# An antibody Fv against a DUF2513 domain-containing protein

An isoleucine projecting from a helix marked the centre of the site on the target, a DUF2513 domain-containing protein from Nitrososphaerota. All structures and binding outcomes described here were computed, and none was measured.

Target sequence: MVLPLKNIIYEKINNAKHTTDKDLLKILIKEKIDVSQKDINKVLLHLEIMNLISVRWDGKDKKRIEISNKEHEKSNAMW

Starting Fv: VH: QVQLVQSGAEVKKPGASVKVSCKAFGYTFTNRLIHWVRQAPGQGLEWVGWIYPKRNAANYAQKFQGRVTMTRDTSISTAYMELSRLRSDDTAVYYCARFNPPGDDLDIWGQGTMVTVSS VL: DIQMTQSPSSVSASVGDRVTIACRASESIGINLNWYQQRPGKAPQLLIYAASTLHSGVPSRFSGSGSGTDFTLTINSLQPEDFATYYCQQLEFLSSTFGGGTKLEIK

Folding the sequences together gives this model.
């Protein structure tokens, strides 16, 4: 089964508890997933909008990412 | 109380542009999408797009791509929708609505702004 | 793009009747389906989200069901204030489509 990119990224964030957009790219390239930083950033925007992650921008090119709280578990499956 | 208050009715000629405002009250404006939905007289609801005020990111329905621009001013908690090159079939009530992430729904709606495009 | 088809386009009914309105998606949307009520001259109001969950303050005579492509809204004992137009909506990947609406009229 091929999972959507958003589910793959969410799972990496959840496992790490905190990470960065640059670290996510490295992990996905190691796993041979064909993805760009732009693709990751679109997914991160959507996950932030859904209140599934918290994103803090650290300069123009770096995003620090944490998993959000449990109140949003119900909507996670719909994304 | 949580509410969205929209600008007043507009009458425009074909070829002009219109900019509708939507001011948010009672919640942190930057934390929620604002969707725009229109309704031509006697017709159904038509999704136009959304803006995410925190990041100033927007997404538009394909039909409106190239004619619509969604912006915001976070200092006054206000979202804007601008539609250009108006034609008579753009005559509609334009609503703003707040996205509710837990339910994936639109839980708070503005009162609507009538835009009339008369040829 | 996902197409949302509502049926019927209108229905006439009497106070106390049970009314069922259908909504069909062109591809599976899971339970990502909302229902809205719009009274004449008013903005739409959220009625049901996630196919079957009533929004706060919505009377229990309203219910929603379905998953995948086929969904229904049921009003179990129609009241005078229920004469309105009803819209289904899918909102997937933060992109949205509304059904064409069902106008519920007094018989």
């Amino acid at each position: 089964m091929v999972l959507p990119l958003k589910n793959i990224i969410y799972e990496k964030i959840n496992n790490a508890k905190h990470t960065t957009d640059k670290d996510l790219l490295k992990i996905l390239i190691k796993e041979k997933i064909d993805v760009s930083q732009k693709d990751i950033n679109k997914v991160l925007l959507h996950l932030e909008i859904m209140n599934l992650i918290s994103v803090r921008w650290d300069g123009k090119d770096k995003k620090r990412i944490e998993i959000s709280n449990k109140e949003h578990e119900k909507s996670n499956a719909m994304w | 109380q949580v509410q969205l208050v929209q600008s007043g009715a507009e009458v425009k000629k074909p070829g002009a542009s219109v900019k509708v405002s939507c001011k948010a009250f009672g919640y942190t404006f930057t934390n929620r999408l604002i969707h725009w939905v229109r309704q031509a007289p006697g017709q159904g609801l038509e999704w136009v797009g959304w803006i995410y005020p925190k990041r100033n990111a927007a997404n538009y329905a394909q039909k409106f791509q190239g004619r619509v621009t969604m912006t915001r001013d976070t200092s006054i908690s206000t979202a804007y929708m601008e539609l250009s090159r108006l034609r008579s079939d753009d005559t509609a009530v334009y609503y703003c609505a707040r996205f509710n992430p837990p339910g994936d729904d639109l839980d708070i709606w503005g009162q609507g702004t009538m835009v009339t495009v008369s040829s | 793009d996902i197409q949302m088809t509502q049926s019927p386009s209108s229905v006439s009914a009497s106070v106390g009747d049970r009314v069922t309105i259908a909504c069909r998606a062109s591809e599976s949307i899971g339970i990502n389906l909302n229902w809205y009520q719009q009274r004449p001259g008013k903005a739409p109001q959220l009625l049901i989200y996630a196919a079957s969950t009533l929004h706060s303050g919505v009377p229990s005579r309203f219910s929603g069901s379905g998953s995948g492509t086929d969904f229904t809204l049921t009003i179990n004992s129609l009241q005078p204030e229920d004469f309105a137009t009803y819209y289904c909506q899918q909102l997937e990947f933060l992109s949205s489509t509304f059904g064409g609406g069902t106008k519920l009229e007094i018989k």

Numbering runs sequentially along each chain rather than by an antibody scheme, and binder residues are marked VH or VL.

In the starting model, that isoleucine, target Ile49, was surrounded by VH Leu33, Trp50, Tyr52 and Phe99 and by VL Leu94. Beside this nonpolar cluster, VH Arg55 paired with target Glu48.

## Trial 1: VL Leu94Glu

Compared with the starting design, VL Leu94Glu produced tighter predicted binding. The leucine had rested on target His46 and Ile49, whereas the glutamate formed a salt bridge with target Lys42. Its neighbour, VL Phe93, left target Lys6 and gained packing against Lys42 and Ile49. Both the charge pair and the repacking may have helped, and the variant became the running best.

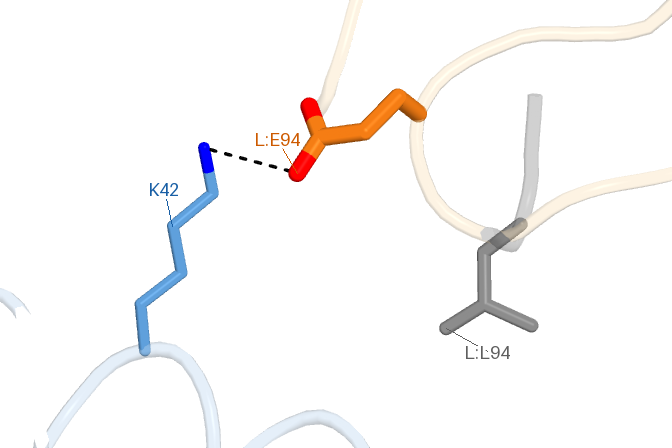
VL Leu94Glu beside target Lys42, with the old binder laid onto the new pose, the old side chain gray, the new one orange and the target blue. Each close-up shows one of several predicted models, with close polar atoms joined by dashes; the description keeps to bonds found in a majority of the models.

## Trial 2: VL Phe93Lys

For VL Phe93Lys, the prediction was greatly reduced binding. The phenyl ring had covered target Lys42, Leu45, His46 and Ile49, and the lysine variant could not be placed reliably. A flexible cation was probably a poor substitute for a broad nonpolar face, particularly next to target Lys42. The mutation was dropped.

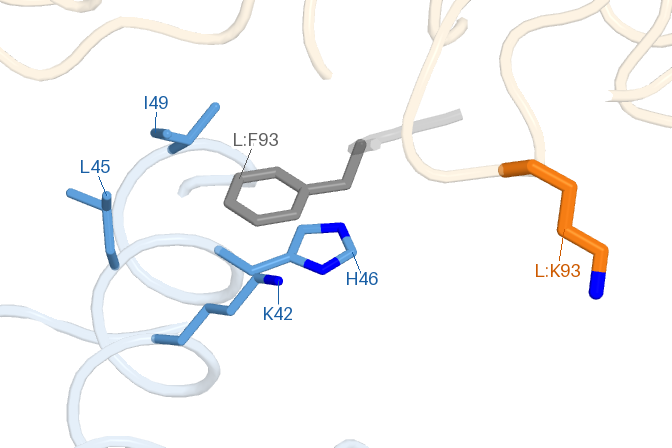
VL Phe93Lys laid onto the earlier pose, with target Lys42, Leu45, His46 and Ile49.

## Trial 3: VL Glu94Ala

The VL Glu94Ala form was predicted to grip the target less tightly than the running best. Alanine lost the salt bridge to target Lys42 and made no lasting contact of its own. Since glutamate outperformed both alanine and leucine, its charge seemed to be the useful feature, and it was kept.

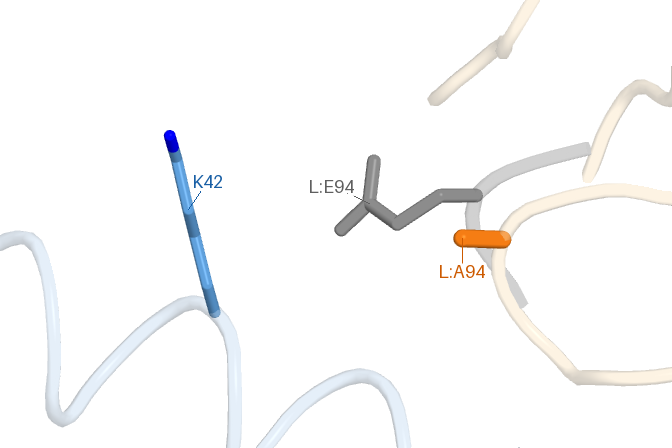
VL Glu94Ala beside target Lys42.

## Trial 4: VH Pro102Arg

VH Pro102Arg produced predicted binding about equivalent to that of the running best. Proline had only grazed target Lys74. Arginine lay against target Glu73 and formed a salt bridge with it, while VL Phe93 lost contact with target Ile49. That loss, or the cost of ordering a long side chain, may have offset the new charge pair. Proline stayed.

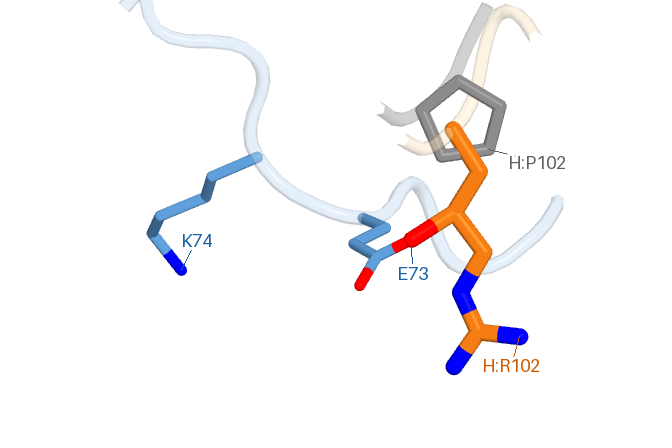
VH Pro102Arg with target Glu73 and Lys74.

## Trial 5: VH Leu33Ile

The computed verdict on VH Leu33Ile was a large reduction in binding. Leucine had pressed against target Ile49, but its isomer yielded no dependable model of the complex. The mutation merely moved a branch closer to the backbone, suggesting that shape mattered here beyond hydrophobicity. It was not carried forward.

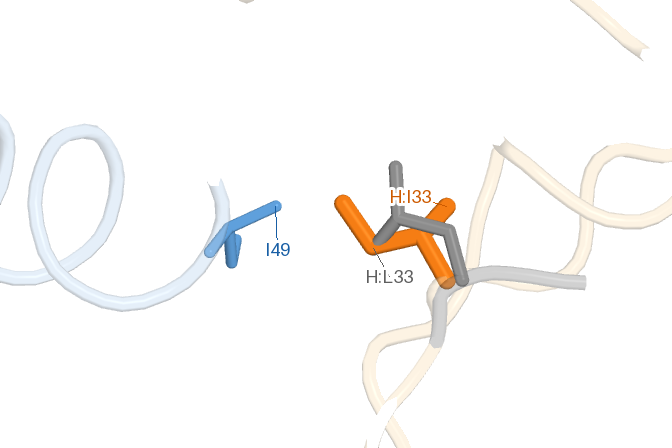
VH Leu33Ile beside target Ile49.

## Trial 6: VH Phe99Leu

The VH Phe99Leu form held the target less tightly in the prediction. Phenylalanine had spanned target Ile49 and Met50, whereas leucine only brushed Ile49. The binder shifted, and VH Pro101 lost its packing on target Met50. The smaller side chain apparently lacked the ring's reach, and the running best was unchanged.

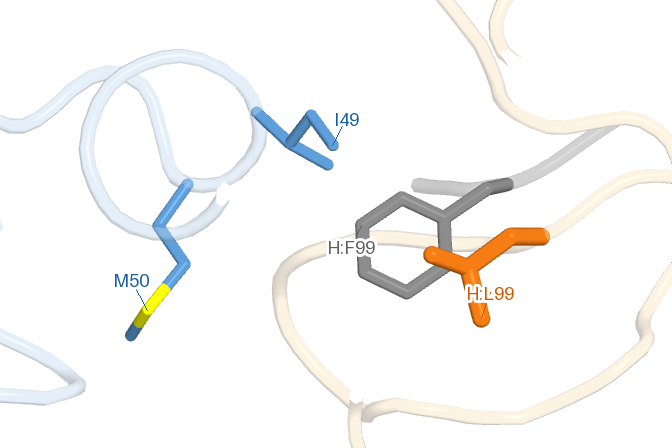
VH Phe99Leu with target Ile49 and Met50.

## Trial 7: VH Arg55Lys/VL Phe93Asp

Against the running best, VH Arg55Lys/VL Phe93Asp produced far looser predicted binding. The arginine had lain on target Leu45, paired with Glu48 and hydrogen-bonded to the Val55 backbone, while the phenylalanine had covered the target helix from Lys42 to Ile49. With both replaced, no trustworthy pose emerged. This trial alone could not divide the loss between the mutations, and neither was kept.

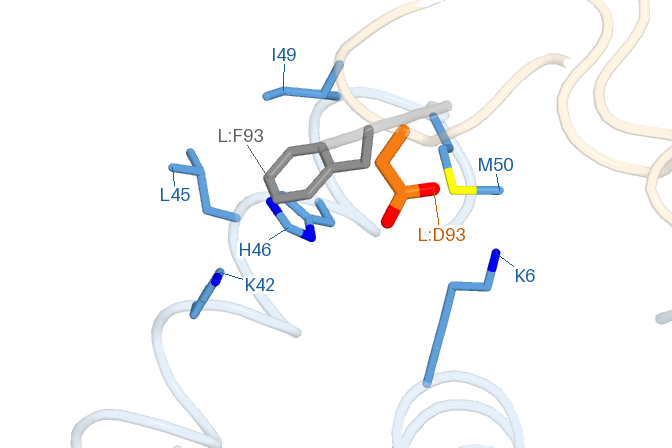
VL Phe93Asp with target Lys6, Lys42, Leu45, His46, Ile49 and Met50.

## Trial 8: VH Leu33His

For VH Leu33His, the calculation indicated sharply reduced binding. Leucine's packing on target Ile49 gave way to an uncertain binding geometry. A rigid, polar imidazole was plausibly a poor partner for that hydrocarbon side chain, and the mutation was set aside.

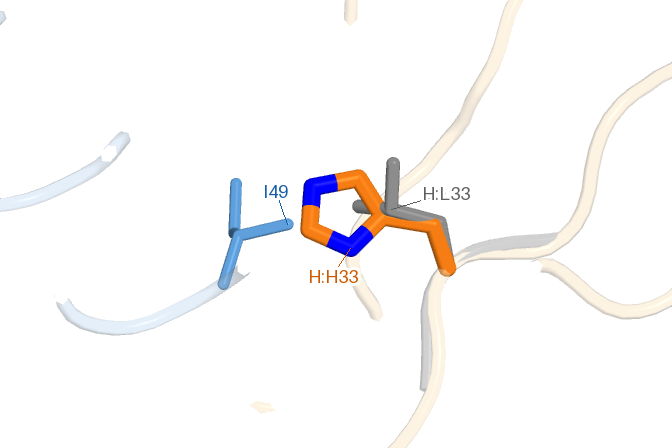
VH Leu33His laid onto the earlier pose, beside target Ile49.

## Trial 9: VH Arg55Tyr

The VH Arg55Tyr form was expected to grip far less tightly than the running best. Arginine had engaged target Leu45, Glu48 and the Val55 backbone, but the tyrosine variant had no well-defined placement. Although tyrosine could offer packing surface and a hydroxyl, it had no charge to answer Glu48, which probably contributed to the loss. Arginine stayed.

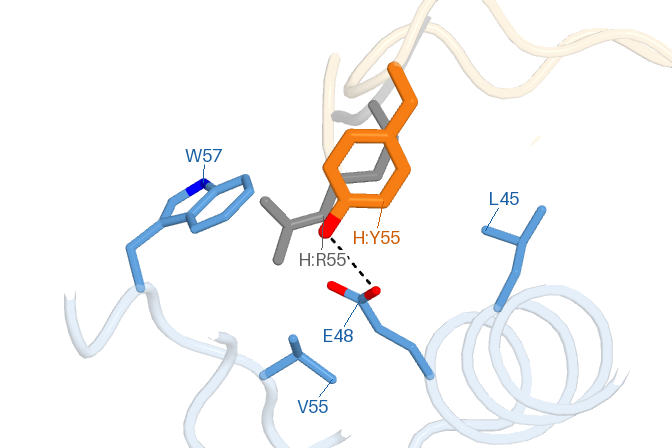
VH Arg55Tyr with target Leu45, Glu48, Val55 and Trp57.

## Trial 10: VH Arg55Lys

On its own, VH Arg55Lys produced much looser modelled binding than the running best. The complex again could not be modelled with confidence, so positive charge was not enough. Arginine's flat guanidinium group could reach target Glu48 and the Val55 backbone together, an arrangement that lysine's single amino group presumably could not reproduce. The mutation was discarded.

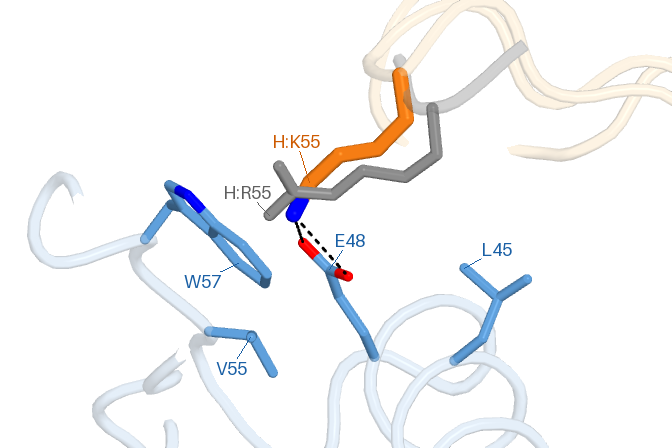
VH Arg55Lys with target Leu45, Glu48, Val55 and Trp57.

## Trial 11: VH Leu33Ile/Phe99Met

The prediction for VH Leu33Ile/Phe99Met was a steep fall in binding. Both original residues had touched target Ile49, with the phenylalanine also covering Met50, and the variant gave no reliable pose. Because VH Leu33Ile alone had caused a large loss, methionine's effect remained unknown. The pair was dropped.

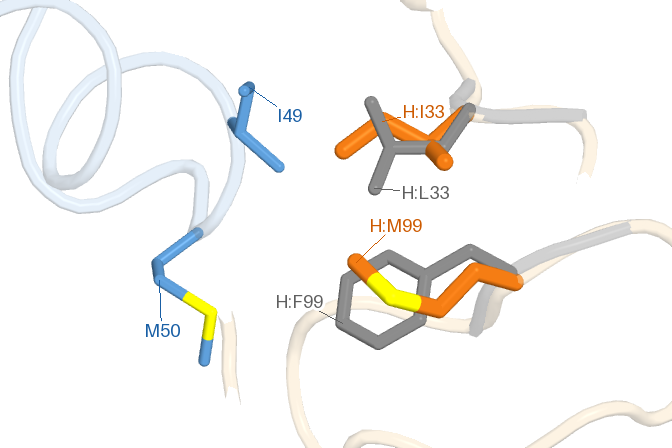
VH Leu33Ile/Phe99Met laid onto the earlier pose, with target Ile49 and Met50.

## Trial 12: VH Leu33Val

The VH Leu33Val form was predicted to grip more tightly and became the running best. Valine preserved the contact with target Ile49. Elsewhere, VH Pro102 settled against target Glu73, while VH Phe99 lost its packing on target Met50 and VL Phe93 on target Ile49.

These exchanges did not clearly explain the gain. Valine and isoleucine both branch at the beta carbon, so branching alone could not account for their opposite outcomes. Space may have been tight enough to favor the smallest side chain tried.

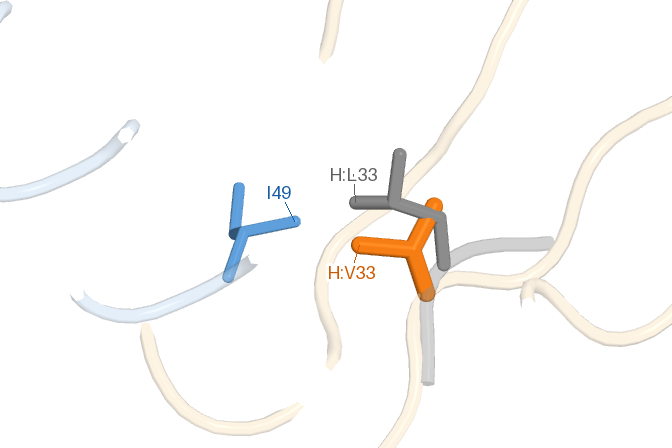
VH Leu33Val beside target Ile49.

## Trial 13: VH Trp50Phe

Compared with the running best, VH Trp50Phe produced far looser predicted binding. The indole had leaned on target Ile49, but the phenyl ring made no persistent target contact. VH Pro102 also lost its packing on target Glu73, as did VL Phe93 on target Lys42. The larger ring may therefore have helped to seat the whole Fv, and it was retained.

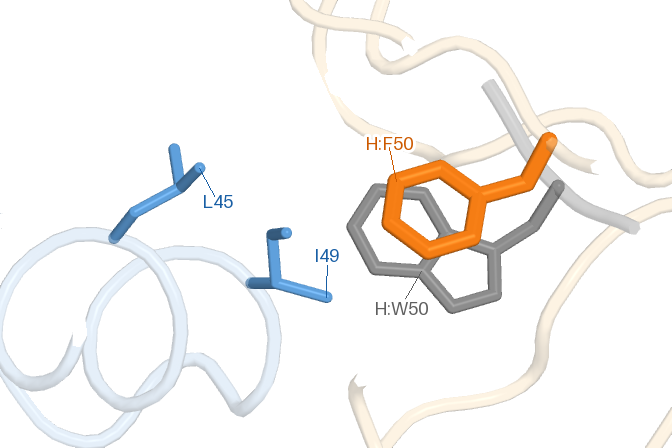
VH Trp50Phe with target Leu45 and Ile49.

## Trial 14: VH Thr30Ile/Asp104Asn

For VH Thr30Ile/Asp104Asn, the computed result was enhanced binding. Neither residue at VH position 30 made steady contact with the target. At VH position 104, aspartate had made none either, while asparagine lightly touched target Met50 and Met78. VH Phe99 regained target Met50, and VL Asn32 packed against target Met78 and hydrogen-bonded to its backbone.

Removing a charge near the methionines may have allowed closer packing, but neither mutation was tested alone. Both entered the running best.

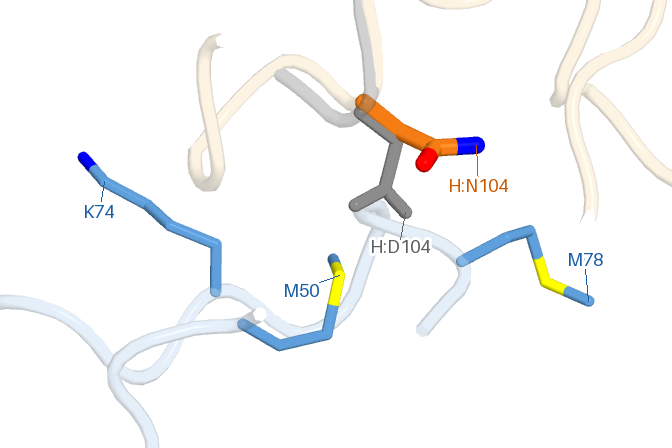
VH Asp104Asn with target Met50, Lys74 and Met78.

## Trial 15: VH Arg55Asn/Asn104Arg

The VH Arg55Asn/Asn104Arg form was modelled as gripping less tightly than the running best. VH Asn55 only skimmed target Leu45, while VH Arg104 rested on target Met50. In a shifted pose, VH Lys54 took over the bonds to target Glu48 and the Val55 backbone, perhaps cushioning the loss. However, VH Phe99 lost its packing on target Ile49, and VL Asn32 released target Met78. The two mutations' effects could not be separated, and neither was kept.

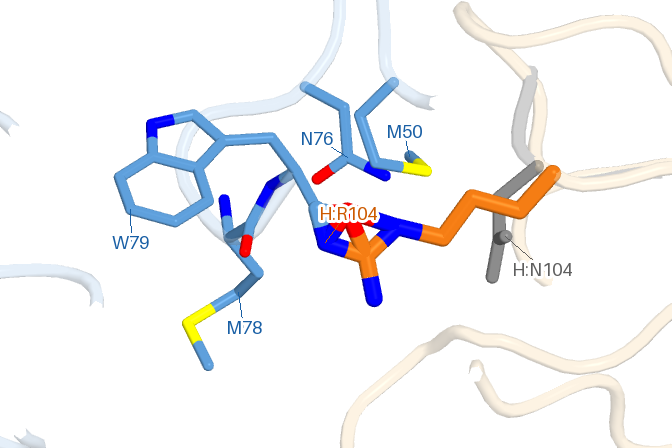
VH Asn104Arg with target Met50, Asn76, Met78 and Trp79.

## The final design

The best design overall combined VL Leu94Glu with VH Thr30Ile/Leu33Val/Asp104Asn. Its predicted binding was far better than that of the start, and its interface was modelled with confidence.

Final Fv: VH: QVQLVQSGAEVKKPGASVKVSCKAFGYTFINRVIHWVRQAPGQGLEWVGWIYPKRNAANYAQKFQGRVTMTRDTSISTAYMELSRLRSDDTAVYYCARFNPPGNDLDIWGQGTMVTVSS VL: DIQMTQSPSSVSASVGDRVTIACRASESIGINLNWYQQRPGKAPQLLIYAASTLHSGVPSRFSGSGSGTDFTLTINSLQPEDFATYYCQQLEFESSTFGGGTKLEIK

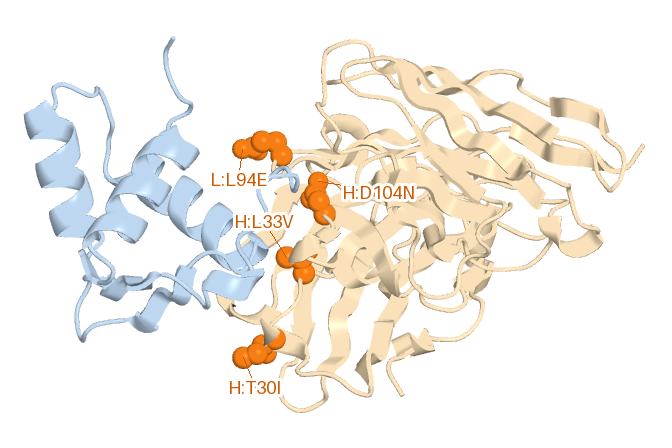
The whole final complex, with the target pale blue, the binder pale orange and the side chains that differ from the start as orange spheres.

## What this target wants from a binder

The predictions favored a closely fitted nonpolar enclosure for target Ile49, built from a small valine at VH position 33 and the aromatic rings of VH Trp50, Tyr52 and Phe99. VL Phe93 extended this cover along the target helix over Lys42, Leu45 and His46.

Around that core, they favored specific charge partners: VH Arg55 for target Glu48 and the Val55 backbone, and VL Glu94 for target Lys42. Neutral VH Asn104 near the target methionines was supported only in combination with VH Ile30, and an added salt bridge to target Glu73 brought no net gain.

The predictions argued against isoleucine or histidine at VH position 33, smaller replacements for VH Trp50 or Phe99, a charge at VL position 93, and replacing VH Arg55, even with lysine.